# Design review: a nanobody against a Paenibacillus DUF952 protein

The starting design was a 126-residue nanobody (VHH), modelled against a DUF952 domain-containing protein from Paenibacillus.

Target sequence: MTIFHFVGQREWDKARGSKCYEPDSLKSEGFIHCCTRIQISGLARRLCEDQPNILLLEMDEALVKKRVIHEDLYGNNQLFPHIYGELNLDAVIGVYTVESAEGDQVTLTPCIDLL

Starting binder sequence: EVQLLESGGGLVQAGDSLRLSCAASGRTSSLRVMGWFRQAPGKEREFVAAIILDFDKTYYADSVKGRFTISRDNAKNTVYLQMNSLKPEDTAIYYCAASRSYFMLRRRSESGVDYWGQGTQVTVSS

A model of the two together, with the target as the first chain:
Amino acid sequence: MTIFHFVGQREWDKARGSKCYEPDSLKSEGFIHCCTRIQISGLARRLCEDQPNILLLEMDEALVKKRVIHEDLYGNNQLFPHIYGELNLDAVIGVYTVESAEGDQVTLTPCIDLL
Amino acid sequence: EVQLLESGGGLVQAGDSLRLSCAASGRTSSLRVMGWFRQAPGKEREFVAAIILDFDKTYYADSVKGRFTISRDNAKNTVYLQMNSLKPEDTAIYYCAASRSYFMLRRRSESGVDYWGQGTQVTVSS
């Protein structure tokens, strides 16, 4: 199953220089926030309003070394994937720029150089 | 499983043009990238050009940029390589290549390829 994570380009550039990716949510919440494919448009719309240069990471869940739990911790009536630990970078199988997000539509462009 | 069938190779003179075709059949919906590698006698197989199928985004080796154009026909699952201004150093067996991932483009090497065609000979005489 594929799961996805939104990240700023500067943060991703730093992570690519390391062996793994450790966003601030690991320290503050204990996990990395992810989403499923059908959850992309709703999250992208909220994130793109205030932040330029948002990337979307595509991961193969089977390649993620830390535990992935699909759960509803905040009562949203849907399950979100959470990675309980740092992300091993060889689990990332795609990187996309988020060009636009309006309504149910999101426009993505693959970024081969950032993979 | 995916099968790739190349056509369009042949013998031409320097400065001529040639168009290669690669038809994909089988489980083609899983493919993300299609493209071309080539192997000259006594050399390693090298990346030539590729296209990301869902986005029609194209990539070229520096040695062919500006002379070769990769394109596709969505209705036929077919990828084309238009080769203009051919040089003797373009002489090689040209292989169609396909991948279910972007690693064919990221690595530009055989290790990123999931499926290969049988190859078609292109010979450019001076």

All structures and outcomes here came from computation, not from measured binding. Residues are numbered sequentially along each chain, without an antibody numbering scheme.

The binder sat against strands and a helical stretch near the end of the target sequence. From CDR2, I52 touched target P110 and I112, F55 lay against target Y96 and P110, and Y59 met target I112. From CDR3, Y102 covered target G94, Y96 and I112 and hydrogen-bonded to Y96, while F103 rested on target L115 and L105 on target I112.

Binder R106 lay along target I112 and L115 and hydrogen-bonded to the L115 backbone, close to the positive charge of target R16. In CDR1, R32 formed a salt bridge with target E58, near target R37. Each variant was made from the best design so far, called the baseline, and compared with it.

## CDR3 and CDR2 along the target's strands

The variant with Y to H at position 102 was predicted to leave the binder far less able to bind the target. The tyrosine had spanned target G94, Y96 and I112, with a hydrogen bond to Y96. With the smaller, more polar histidine, the binder could not be placed reliably, which suggested that the starting design depended on those contacts. Y102 stayed in the baseline.

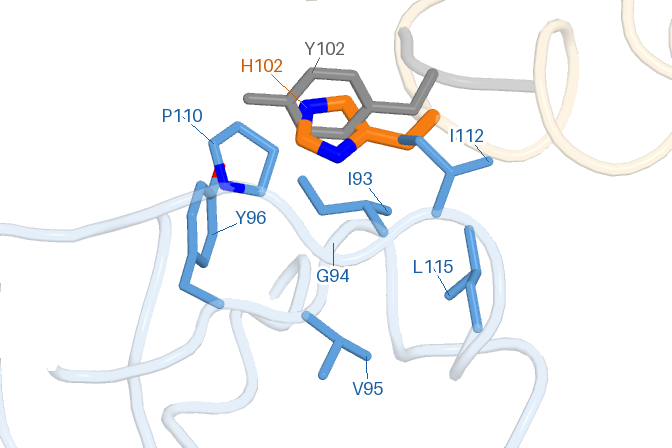
Y to H at binder position 102, with the old side chain in gray, the new one in orange and target residues, including G94, Y96 and I112, in blue. The close-ups each come from a single predicted structure, whose polar contacts are dashed; some don't hold up in repeat predictions, and the text doesn't count them.

The binder was next altered by F to W at position 103, and its modelled grip tightened. Tryptophan kept the contact with target L115 and added a hydrogen bond to the backbone of V92, in a target loop. Its ring NH, a donor that phenylalanine lacks, probably made that possible.

Other contacts shifted too. Binder R100 gained a salt bridge with target D60, S101 met target I93, and Y102 formed a backbone-to-backbone hydrogen bond with that same residue, while binder I52 and Y59 lost touch with target I112. This variant became the baseline.

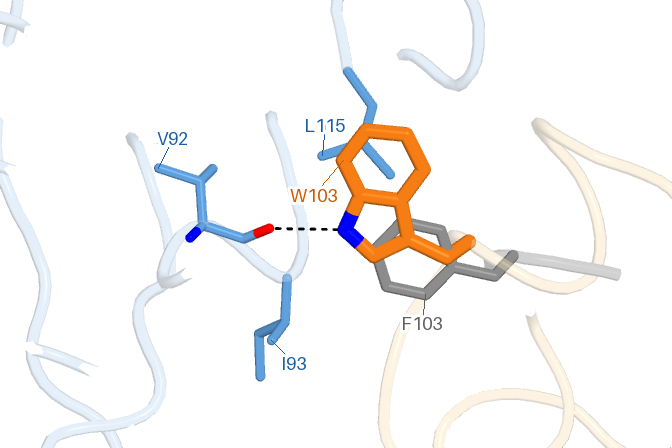
F to W at binder position 103, beside target V92, I93 and L115.

The variant with F to Y at position 55 was computed to engage the target less strongly than the baseline did. The added hydroxyl brought a hydrogen bond to the backbone of target L108, and the ring stayed on P110 but left Y96. The new bond apparently did not repay the lost aromatic contact.

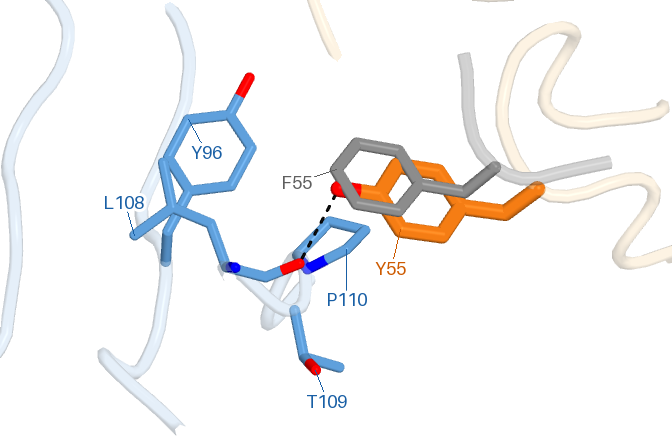
F to Y at binder position 55, with target Y96, L108 and P110.

## CDR3 and CDR2 around target P110 and I112

The predicted effect of L to E at position 105 was to weaken binding greatly. Leucine had rested against target I112, and the glutamate variant had no dependable binding position. A carboxylate is costly to remove from water, and an isoleucine side chain probably offered it nothing in return.

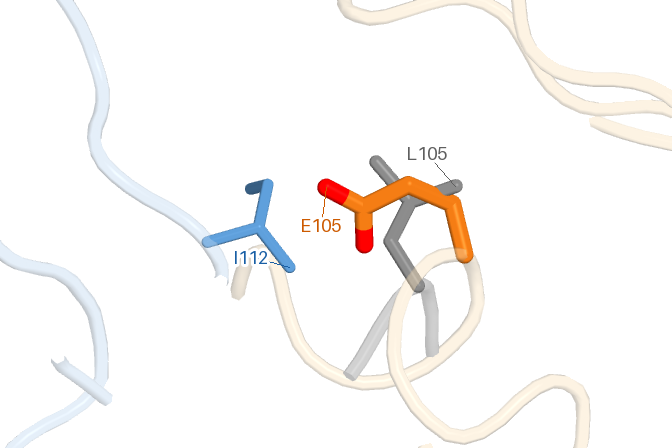
L to E at binder position 105, overlaid on the earlier design's pose beside target I112.

Against the target, Y to H at position 102, now alongside W103, made for a better predicted binder. Histidine kept the backbone bond to target I93 and the contacts with G94, Y96 and I112, giving up the P110 contact and the hydrogen bond to Y96. Binder F55 gained target L108, and binder Y59 returned to target I112.

The same mutation had fared very badly in the starting design, which differed only at position 103. One reading was that W103 and the accompanying bonds secured CDR3, so that a smaller ring could let CDR2 settle closer. The design with H102 and W103 became the baseline.

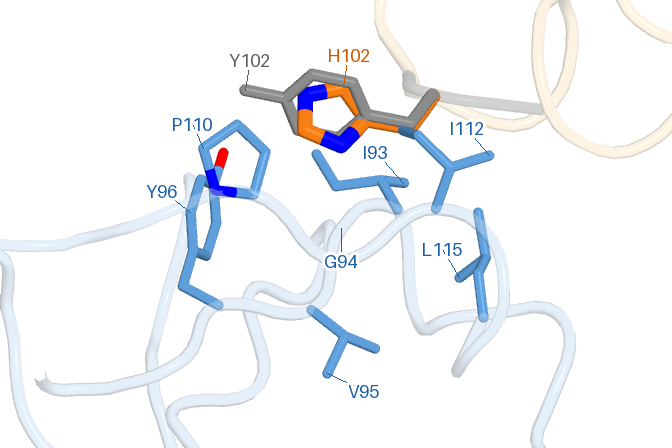
Y to H at binder position 102, among target I93, G94, Y96, P110 and I112.

The variant with L to Q at position 105 was expected to be much less able to bind. Where leucine had met target I112, glutamine left the binder without a trustworthy placement. Because glutamine is neutral, charge alone seemed unlikely to explain the earlier glutamate result.

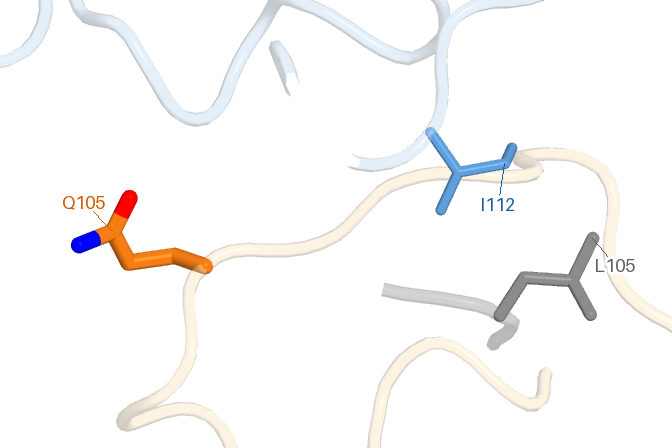
L to Q at binder position 105, superimposed on the earlier design's pose with target I112.

The mutation I to V at position 52 loosened the binder's predicted grip. Isoleucine had sat against target P110, whereas valine only grazed P110 and I112. Both side chains are branched and nonpolar, so the loss probably reflected the reach of a single carbon.

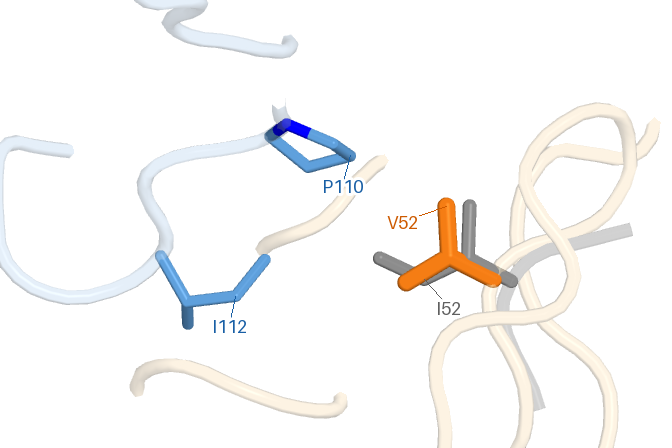
I to V at binder position 52, near target P110 and I112.

## CDR3 against target I112 and L115

With R to T at position 106, the modelled binder engaged the target less strongly than the baseline did. Arginine had lain along target I112 and L115 and bonded to the L115 backbone. Threonine exchanged all this for a hydrogen bond to the I112 backbone. Removing the positive charge near target R16 apparently did not offset the shorter reach.

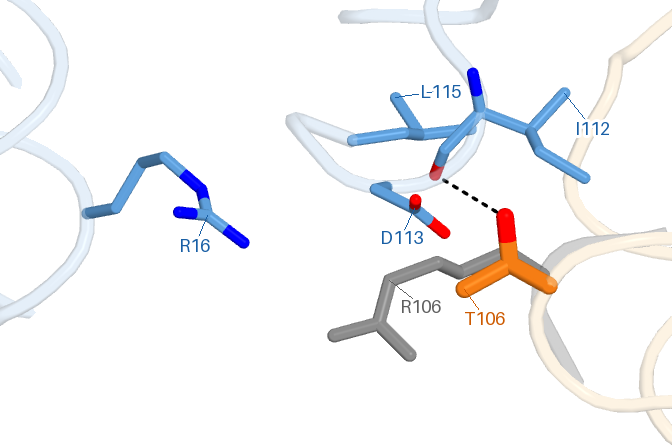
R to T at binder position 106, with target R16, I112 and L115.

What L to H at position 105 did to computed binding was weaken it sharply. No reliable complex emerged, so no new contacts could be assigned. A flat, polar ring was presumably a poor substitute for leucine's branched hydrocarbon against target I112.

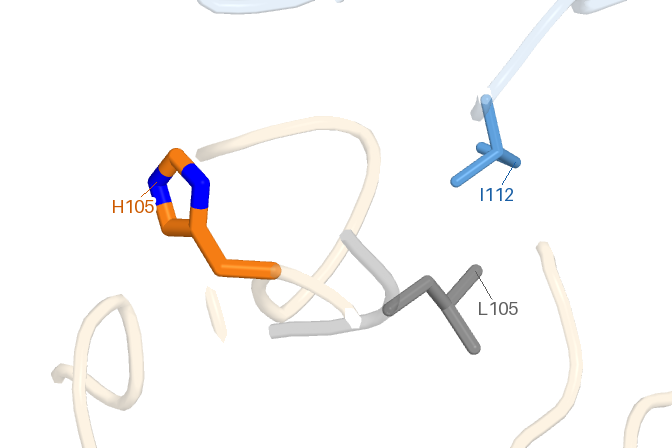
L to H at binder position 105, laid onto the earlier design's pose next to target I112.

The mutation R to V at position 106 made for a worse binder in the prediction. Valine preserved the nonpolar contacts with target I112 and L115 and put no charge near R16, but it lost the hydrogen bond to the L115 backbone. That bond, also missing with threonine, looked like part of arginine's value.

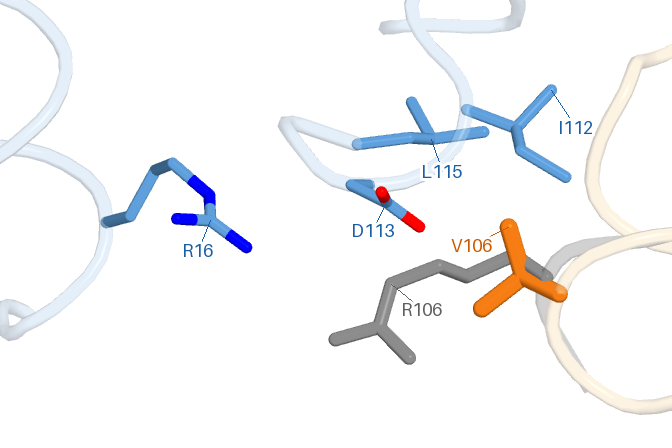
R to V at binder position 106, alongside target R16, I112 and L115.

The variant with L to M at position 105 was predicted to leave the binder far less able to bind. Methionine still touched target I112, as leucine had, so the contacts did not explain the drop. Leucine's branched shape may have mattered as well as its nonpolar character, since methionine is unbranched and more flexible.

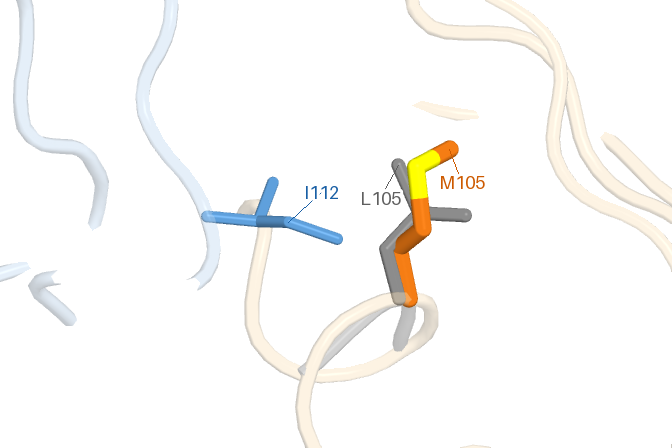
L to M at binder position 105, beside target I112.

The binder was altered by W to L at position 103, and its computed grip loosened greatly. Leucine still met target L115 but had no side-chain donor for the V92 backbone. Phenylalanine had shared that limitation, which supported the idea that tryptophan's hydrogen bond, perhaps with its broad ring, anchored this part of CDR3.

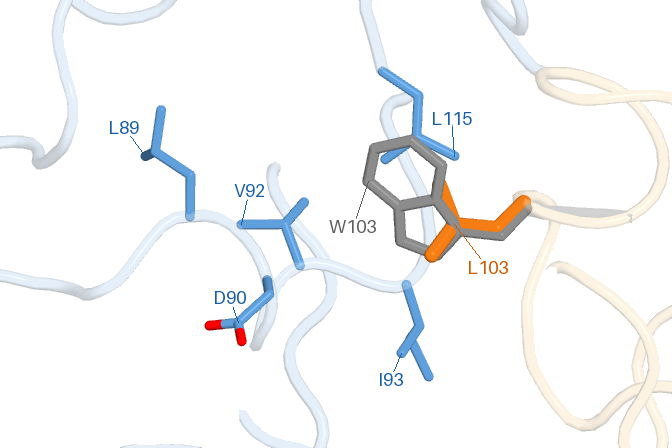
W to L at binder position 103, with target V92, I93 and L115.

The variant with L to F at position 105 was modelled as engaging the target far less strongly than the baseline did. Leucine's contact with target I112 gave way to an uncertain placement of the whole binder. Phenylalanine is hydrophobic but larger and flat, so this result, like methionine's, pointed to a requirement for shape.

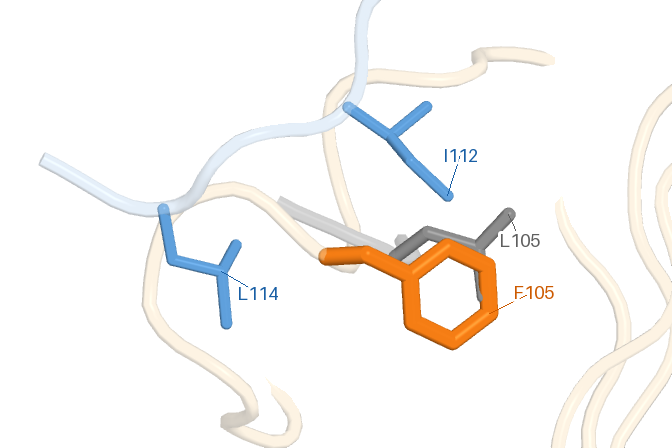
L to F at binder position 105, near target I112 and L114.

## The charged contacts of CDR1 and CDR3

The expected effect of R to K at position 32 was to leave binding about as it was. Lysine kept the salt bridge with target E58, remained near target R37 and added a contact with target I93. Either positive side chain seemed to serve, and the extra contact brought no clear gain. The baseline kept R32.

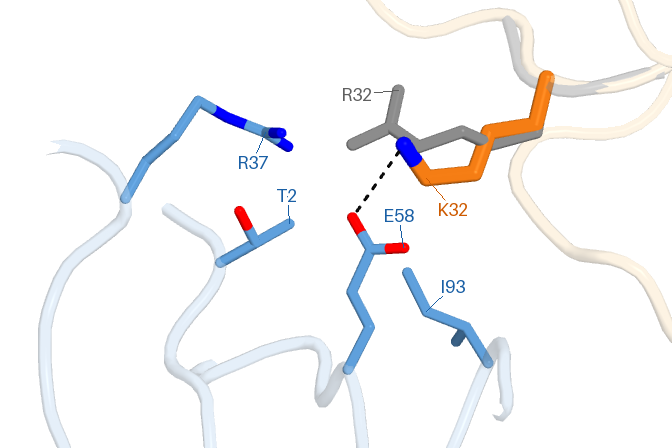
R to K at binder position 32, among target T2, R37, E58 and I93.

Against the target, R to L at position 106 made for a far worse predicted binder, with no well-defined binding position. Like valine, leucine could not supply arginine's hydrogen bond to the backbone of target L115. Its greater bulk may also have fitted poorly beside target I112, though no contacts were available to explain the steeper fall.

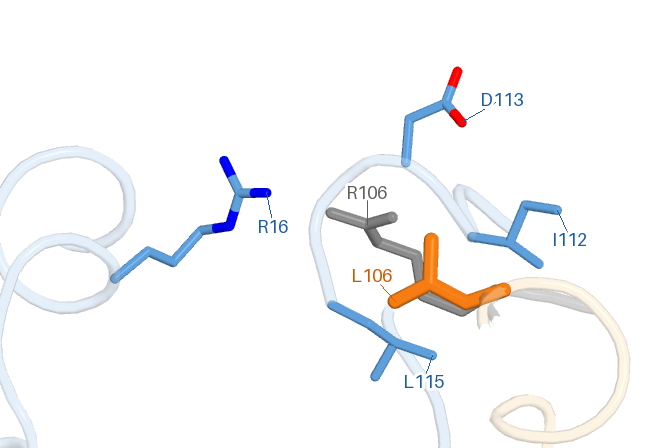
R to L at binder position 106, with target R16, I112, D113 and L115.

## The rings facing target Y96 and I112

The variant with F to V at position 55 was predicted to be less able to bind the target. Phenylalanine had bridged target Y96, L108 and P110, but valine reached only P110. A new hydrogen bond from binder D54 to target Y96 did not make up the difference. As with tyrosine here, losing the ring contact with Y96 was a likely cost.

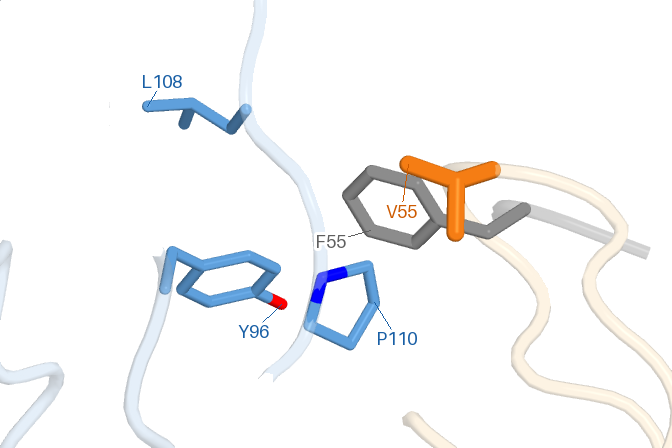
F to V at binder position 55, beside target Y96, L108 and P110.

The binder was altered by H to W at position 102, which greatly loosened its modelled grip. Histidine had fitted against target G94, Y96 and I112 while its backbone bonded to I93. The tryptophan variant could not be positioned with confidence, possibly because its double ring was too large for that space.

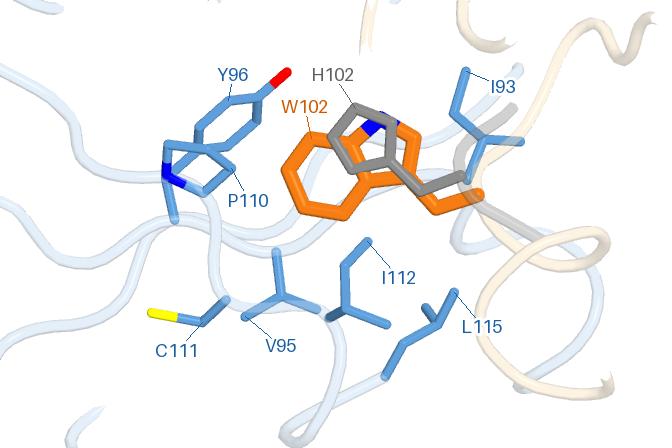
H to W at binder position 102, with target I93, Y96, P110 and I112.

The variant with Y to T at position 59 was computed to engage the target far less strongly than the baseline did. Tyrosine had reached target I112, whereas threonine made no lasting contact. Binder K57 and R106 gained hydrogen bonds to the backbones of target P110 and I112, respectively, but these apparently could not replace the ring's cover of a nonpolar side chain.

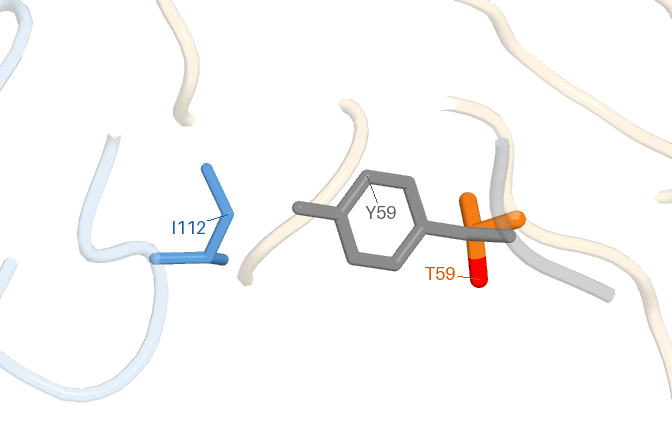
Y to T at binder position 59, near target I112.

## The interface as a whole

The best design carried F to W at position 103 and Y to H at position 102. It was predicted to bind far better than the starting design, and its interface was modelled with confidence.

Final binder sequence: EVQLLESGGGLVQAGDSLRLSCAASGRTSSLRVMGWFRQAPGKEREFVAAIILDFDKTYYADSVKGRFTISRDNAKNTVYLQMNSLKPEDTAIYYCAASRSHWMLRRRSESGVDYWGQGTQVTVSS

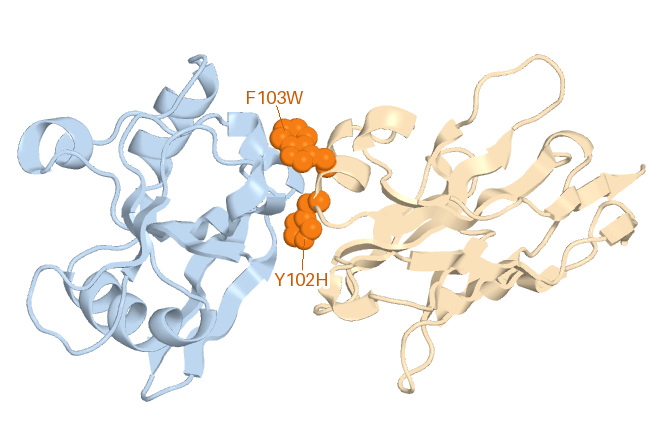
The whole final complex, with the target in pale blue, the binder in pale orange and the changed side chains, H102 and W103, as orange spheres.

The predictions favored a binder that covered target Y96, P110, I112 and L115 while hydrogen-bonding to the target backbone at V92, I93 and L115. In CDR3, that meant tryptophan at 103, offering both a broad ring and a donor, and leucine at 105, where charged, polar, flexible and aromatic replacements all fared far worse. Arginine at 106 was preferred despite nearby target R16, probably for its reach and backbone bond. Histidine was favored at 102 with W103 present, but tyrosine was favored with F103, so a mutation rejected in one background can merit another test after a neighbor changes.

In CDR2, the predictions favored isoleucine at 52, phenylalanine at 55 and tyrosine at 59, while CDR1 position 32 accepted arginine or lysine opposite target E58. They argued against shortening the CDR2 side chains, putting tryptophan at 102, or trading nonpolar contact at 55 or 59 for extra hydrogen bonds.